Student: What is the target, and how does the starting design sit on it?

The target is a PTS EIIA type-2 domain-containing protein from Klebsiella pneumoniae: MPQAQHISLTNFLDSGLYTSLTERLVAAQRHIDNEVKVTDSLKDSFDDTNNNLFQLGADNIFLGRKAATKEEAIRFAGEQLVKGGYVEPEYVQAMLDREKLTSTYLGESIAVPHGTIEAKDRVLKTGVVFCQYPEGVRFGEEEDEVARLVIGIAARNNEHIQVITSLTNALDDETVIERLAKTTSVDEVLALLNK

The starting design is an 86-residue minibinder: SRRSRRLRRLFKEASRVLEDAESDEERVRLIVRYAAQQLVEARSSGIPEEEAIEILVRIASVLFTLPEDEAREIIEELRDAVRRSQ

The predicted pose of the binder on its target:
Amino acid sequence: MPQAQHISLTNFLDSGLYTSLTERLVAAQRHIDNEVKVTDSLKDSFDDTNNNLFQLGADNIFLGRKAATKEEAIRFAGEQLVKGGYVEPEYVQAMLDREKLTSTYLGESIAVPHGTIEAKDRVLKTGVVFCQYPEGVRFGEEEDEVARLVIGIAARNNEHIQVITSLTNALDDETVIERLAKTTSVDEVLALLNK
Amino acid sequence: SRRSRRLRRLFKEASRVLEDAESDEERVRLIVRYAAQQLVEARSSGIPEEEAIEILVRIASVLFTLPEDEAREIIEELRDAVRRSQ
């Protein structure tokens, strides 16, 4: 295993939090079945409507692309992140390396390639590149893990999860995903993602 | 496919759970709790436990940038802990 992957796992486990909280959370979970606690604690949250895609402008949108492999799609996304000033050139290989660890396919035609934790110092500013593949690119081992929306992510510090949660919220609706996968209009992409 | 839609739905739920977290420690707590809840629900809802594990492995790997085998180790340890609590 590369040393960088071991360091990431070590930081996660070195908090002591994994083991201690896992045992405590499992104990707390035992009582959920005995009590009428709504797992649907969806509470009225007024923040669910925020579109928080960082720095998405027309220069970050690339429609009508084709790729034979996910590696071609990931390399393109990384190169656009370099050209946009989001990352140093070494980040492209970091994105390829990261995808080898496990697929970044999120379901429903969406993949979110990004770099390894060790490459975070190569990120100059947080942002995304939106790359549309109308005919799809295989992003996983299952035959239906085909991405039509390949969204490359560069995130500083701990903004990685915030970017992903913003993307998840913007891509909540299956009809929005279908329009994004088929549109030829950059303005439509901006309108759908910034609404 | 049904698996792809389920992956997307669970990813959205996990992302929402993390939305207000302010530290990596809190994010770990929230994801471990969320994953445990999903493993309990899979047993009661008829979703194959193996499918739930595969989906949770993907979620953890993407959110925390973990290698698949490391994410799997965490999720399977959690699955075993959930089973012991029954």
């Amino acid at each position: 295993m590369p040393q960088a992957q071991h360091i990431s796992l070590t930081n996660f486990l070195d908090s002591g939090l994994y083991t201690s909280l896992t045992e405590r959370l499992v104990a707390a979970q035992r009582h959920i079945d005995n009590e009428v606690k709504v797992t649907d604690s969806l509470k009225d949250s007024f923040d669910d409507t925020n579109n928080n895609l960082f720095q998405l402008g027309a220069d970050n949108i690339f429609l009508g692309r084709k790729a034979a492999t996910k590696e071609e799609a990931i390399r393109f996304a990384g190169e656009q992140l370099v050209k946009g000033g989001y990352v140093e050139p070494e980040y492209v290989q970091a994105m390829l390396d990261r995808e080898k660890l496990t697929s970044t396919y999120l379901g429903e035609s969406i993949a979110v390639p990004h770099g390894t934790i060790e490459a975070k110092d190569r990120v100059l500013k947080t942002g995304v590149v939106f790359c549309q593949y109308p005919e799809g690119v295989r992003f996983g081992e299952e035959e239906d893990e085909v991405a039509r929306l390949v969204i490359g992510i560069a995130a500083r510090n701990n903004e990685h999860i915030q970017v992903i949660t913003s993307l998840t919220n913007a891509l909540d609706d299956e009809t929005v995903i279908e329009r994004l996968a088929k549109t030829t209009s950059v303005d439509e992409v901006l309108a759908l993602l910034n609404k | 496919s049904r698996r792809s839609r389920r992956l997307r739905r669970l990813f959205k739920e996990a992302s929402r759970v993390l939305e207000d977290a302010e530290s990596d420690e809190e994010r770990v707590r929230l994801i471990v709790r969320y994953a445990a809840q999903q493993l309990v629900e899979a047993r009661s809802s008829g979703i194959p436990e193996e499918e739930a594990i595969e989906i949770l492995v993907r979620i953890a790997s993407v959110l925390f940038t973990l290698p698949e085998d490391e994410a799997r180790e965490i999720i399977e340890e959690l699955r075993d802990a959930v089973r012991r609590s029954q």

Tutor: The structures and outcomes here all come from a computational model and await experimental testing. The binder's first helix lies along the target's Y105 to E108 loop and the helix carrying I164, T165 and T168. Its third helix and the following loop meet target R98, L101, T102, I117 and H160. Salt bridges join binder R3, K12 and R58 to target E142, D172 and E145, respectively.

Student: One candidate has T65→A, in a binder loop where threonine touches target T116 and I117. How does it fare?

Tutor: Predicted affinity is about the same, so the starting design remains the running best. Alanine touches target H160 instead, perhaps trading one modest contact for another.

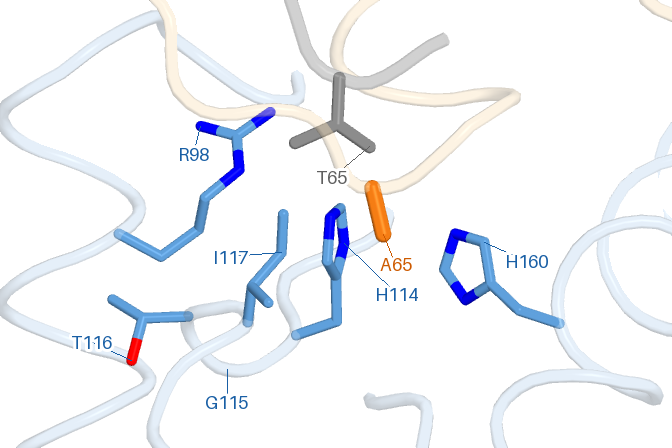
T65→A with target T116, I117 and H160; the old side chain is gray, the new one orange and the target's residues blue. These views use one predicted model apiece and draw its polar contacts as dashes; some don't hold up in repeat predictions, and the text doesn't count them.

Student: What about V28→A, in the second helix? That valine makes no consistent contact with the target.

Tutor: This is a predicted gain, and it becomes the running best. Alanine rests against target L25, while binder R29, V32 and F64 gain contacts with target Y18, L21 and L25, respectively. The smaller side chain may let these helices settle closer together.

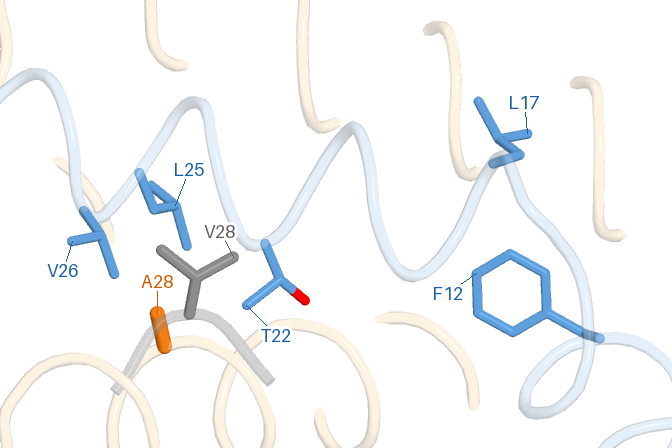
V28→A with target T22, L25 and V26.

Student: And L7→F/A28→V? The leucine lies against target Y105 and L106, and the alanine against target L25.

Tutor: The prediction hardly moves, and neither substitution is kept. Phenylalanine retains only the L106 contact. Valine reaches target L25 and V26, but binder V32 and F64 lose the contacts they had gained. The substitutions might offset each other, though the pair cannot show that.

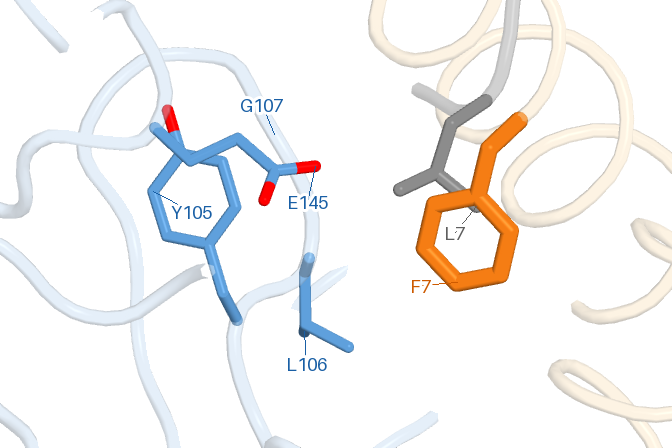
L7→F with target Y105, L106 and G107.

Student: What does F11→H do, where the first helix puts a ring against target L106 and I164?

Tutor: It brings a large predicted loss and is discarded. Histidine still touches L106 but misses I164. Its smaller, polar ring probably makes a poor partner for these hydrocarbon side chains.

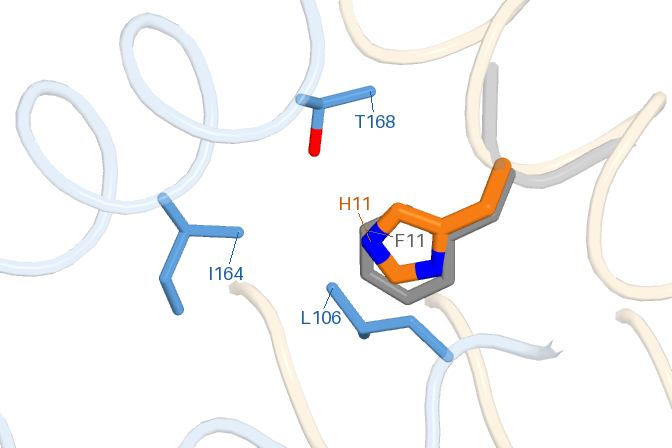
F11→H with target L106, I164 and T168.

Student: One turn along, there is S15→H. The serine sits against target T165 and T168.

Tutor: By the model, this candidate is much less likely to bind. Histidine forms a hydrogen bond with T165 but loses T168, and binder I74 loses contact with target R24. A bulky ring may disturb the close approach that serine allows, so the serine stays.

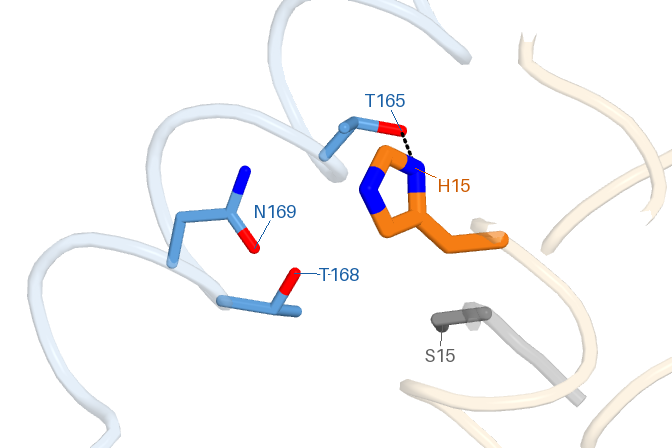
S15→H with target T165, T168 and N169.

Student: How about L18→F/E77→R? The leucine only grazes target I161 and T165. The glutamate, in the fourth helix, touches target L21 and forms a salt bridge with target R24.

Tutor: Predicted affinity decreases sharply, and both are dropped. Phenylalanine leans on I161, and arginine keeps the L21 contact but puts a positive charge near R24. Repulsion is a plausible cause, although the larger ring could also be responsible.

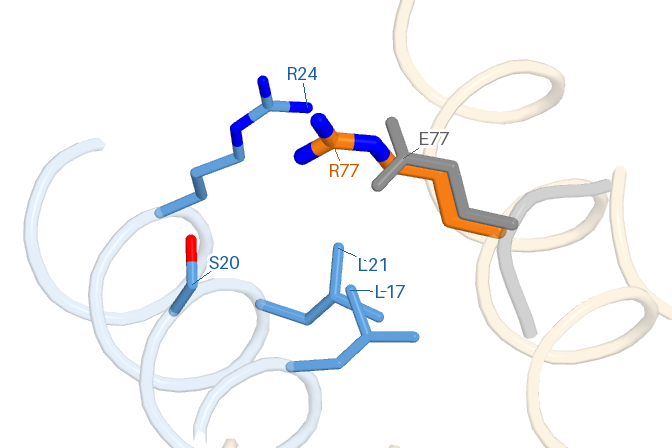
E77→R with target L17, L21 and R24.

Student: What if the substitution is E77→Q, at that same glutamate pairing with target R24?

Tutor: Predicted affinity holds steady, as does the running best. Glutamine keeps the contact with target L21 without the salt bridge. That suggests the bridge contributes little, and losing it is unlikely to explain the previous candidate's result by itself.

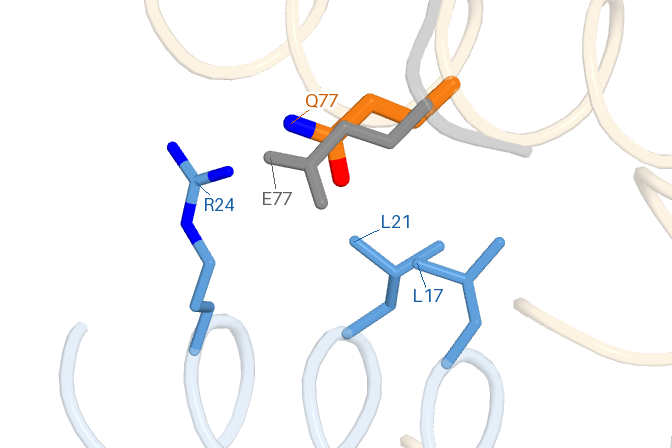
E77→Q with target L17, L21 and R24.

Student: Back in the first helix, what about R8→F? Arginine touches target G107, forms a salt bridge with E108 and hydrogen-bonds to the backbone of L171.

Tutor: Predicted affinity increases, and F8 joins A28 in the running best. The ring nestles among target L106, G107, E108, I110, T168 and L171, while its backbone hydrogen-bonds to that of L106. Filling this largely nonpolar pocket probably outweighs the lost polar interactions. Some contacts elsewhere go, including that of binder F11 with target I164.

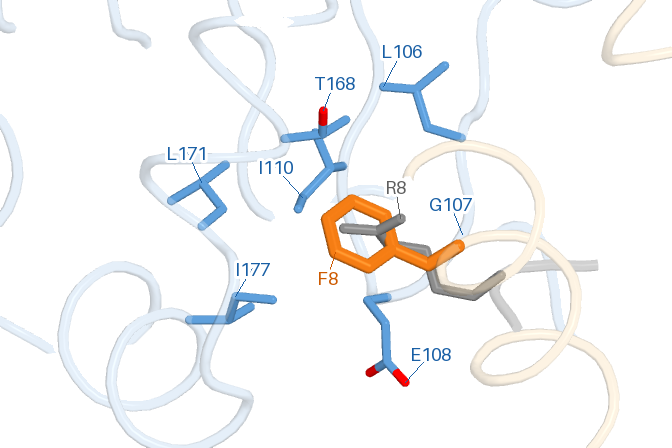
R8→F with target L106, G107, E108, I110, T168 and L171.

Student: Then F11→Y/E25→S? The phenylalanine now rests on target L106, and the glutamate, in the second helix, just brushes target T22, V26 and R30.

Tutor: The pair is a predicted loss and is set aside. Tyrosine still meets L106, serine skims V26, and binder R3 loses its contacts with target E142 and D144. This candidate alone cannot say which substitution is responsible.

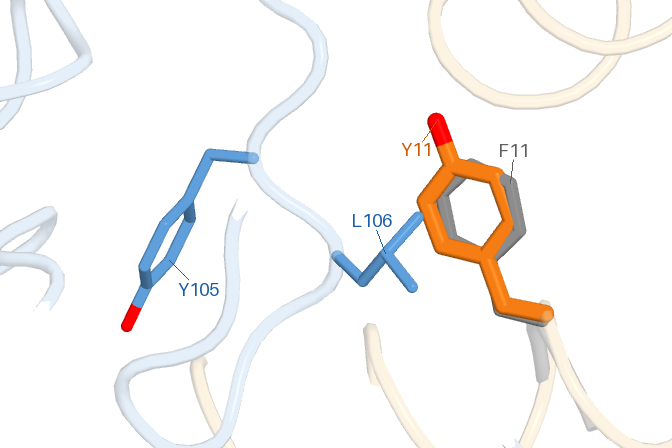
F11→Y with target Y105 and L106.

Student: What happens with S61→D, in the third helix, where serine touches target T102?

Tutor: Predicted affinity falls steeply, so serine is retained. Yet aspartate gains a salt bridge with target R98 and a hydrogen bond with T102. Elsewhere, binder E68 loses its backbone hydrogen bond with target L101, and binder R3 its salt bridge with target D144. Stripping water from the carboxylate, or shifting the binder to accommodate it, may cost more than the new bonds repay.

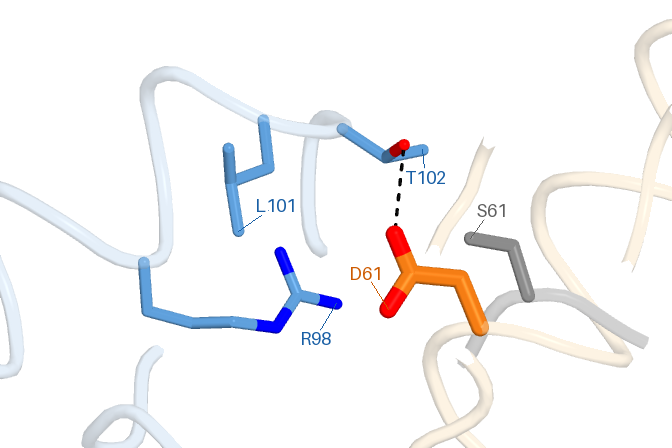
S61→D with target R98, L101 and T102.

Student: And R29→K, in the second helix? Arginine lies against target Y18 and T22, with a backbone hydrogen bond to Y18.

Tutor: There is no real predicted change, and arginine stays. Lysine preserves the hydrogen bond and the T22 contact, so the lost packing against Y18 seems dispensable.

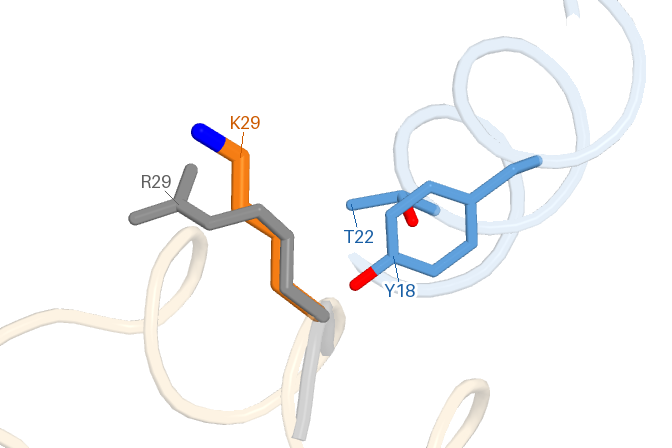
R29→K with target Y18 and T22.

Student: What about E77→A, again replacing the glutamate that meets target L21 and R24?

Tutor: By the model, it is about as likely to bind, and the running best is unchanged. Alanine scarcely reaches either residue. Together with the glutamine result, this suggests that neither the negative charge nor the long side chain is needed here.

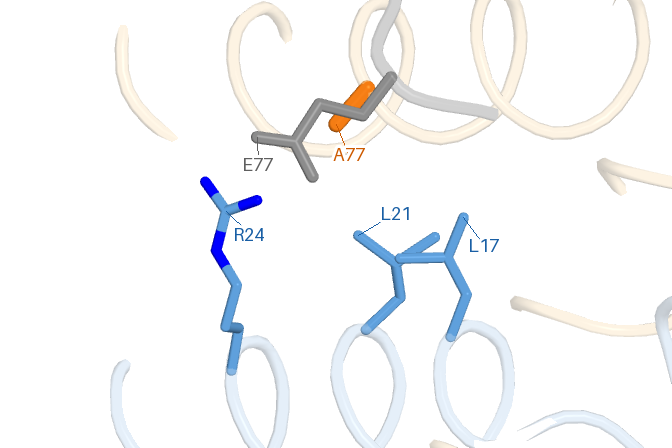
E77→A with target L17, L21 and R24.

Student: How does F11→Y fare alone, at the ring that contacts target L106?

Tutor: The candidate is less likely to bind, by the model, so phenylalanine stays. Tyrosine keeps the L106 contact, and binder R3 again loses target E142 and D144. This substitution is therefore enough for a predicted loss without E25→S. Tyrosine and histidine both bring polar atoms to this position, which may be why it favors phenylalanine.

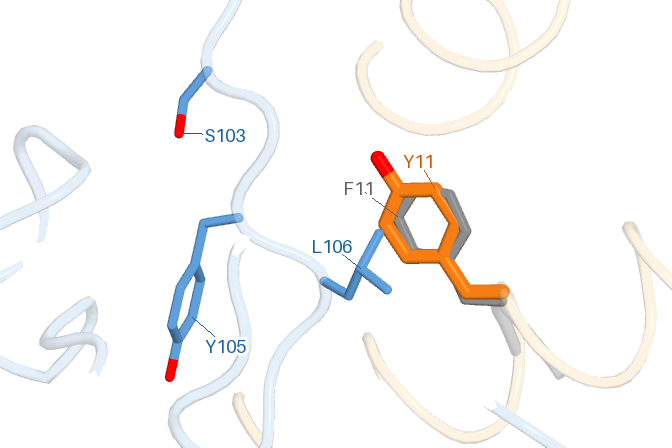
F11→Y with target S103, Y105 and L106.

Student: At the binder's C-terminus, there is Q86→L. The glutamine makes only glancing contact with target Q5.

Tutor: Predicted affinity stays level, and the substitution is not adopted. Leucine lies against Q5, and binder L63 gains a contact with target I161. The chain end is probably too mobile for its new contact to add much.

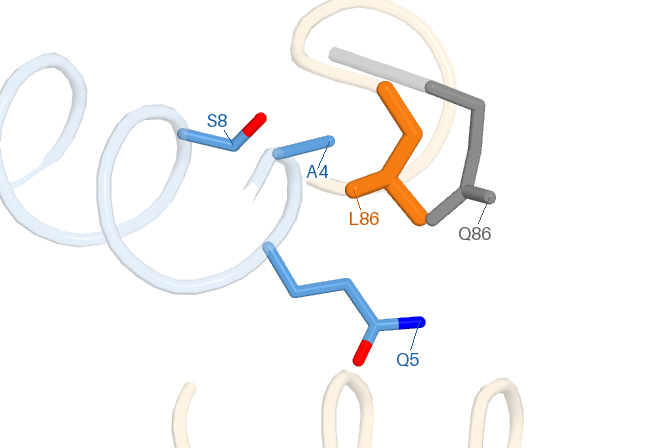
Q86→L with target A4, Q5 and S8.

Student: What of A36→G/R84→E? The alanine, in the second helix, touches target F12, and the arginine, in the fourth, hardly reaches target L17.

Tutor: The prediction is essentially unchanged, and neither is carried forward. Neither new residue makes a lasting target contact, and binder V32 also loses target F12. That edge of the interface appears tolerant, at least of this pair.

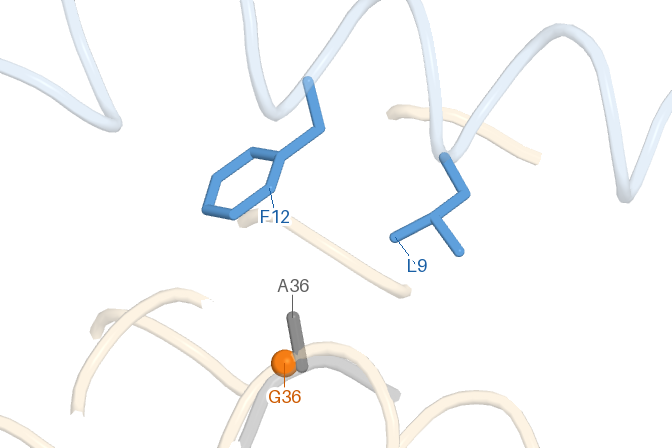
A36→G with target L9 and F12.

Student: And S4→D/T65→I? The serine, in the first helix, hydrogen-bonds to target Y105 and the backbone of E108. The threonine now touches target I117.

Tutor: Together they give a predicted gain and enter the running best. Aspartate keeps both hydrogen bonds and adds packing against Y105 and G107, despite lying near the negative charges of target E108 and D144. Isoleucine spans target H114, T116, I117 and H160, and binder L63 gains target I161. Fuller packing may explain the result, but neither substitution appears alone, so neither can take the credit.

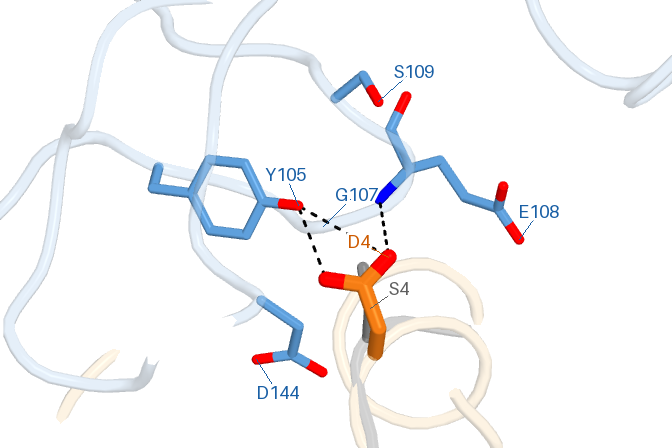
S4→D with target Y105, G107, E108 and D144.

Student: Which design comes out best overall?

Tutor: The one carrying S4→D/R8→F/V28→A/T65→I. It shows a large predicted gain over the start, and the model is confident in its interface.

Its sequence is: SRRDRRLFRLFKEASRVLEDAESDEERARLIVRYAAQQLVEARSSGIPEEEAIEILVRIASVLFILPEDEAREIIEELRDAVRRSQ

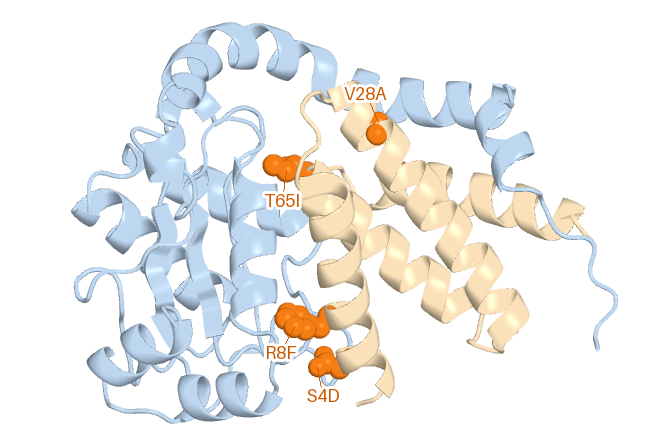
The final complex, with the target pale blue, the binder pale orange and the side chains that differ from the start as orange spheres.

Student: So what does this target want from a binder?

Tutor: The predictions favor nonpolar rings around target L106: phenylalanine at binder position 8, in the pocket extending to target I110 and L171, and phenylalanine at 11. They favor a small alanine at 28 against target L25, and serine at 15 and 61 beside target T165 and T102. Aspartate at 4, hydrogen-bonded to the target's Y105 to E108 loop, and isoleucine at 65, against target I117 and H160, are favored as a pair. Binder K12 and R58 keep their salt bridges to target D172 and E145, though no candidate tests them.

Binder positions 29 and 86 appear tolerant, and 77 accepts glutamine or alanine. The predictions argue against polar rings at 11, histidine at 15, aspartate at 61, and phenylalanine at 18 combined with arginine at 77. Across these candidates, they favor side chains that fit the local shape and polarity, and an extra hydrogen bond or salt bridge is no guarantee of a predicted gain.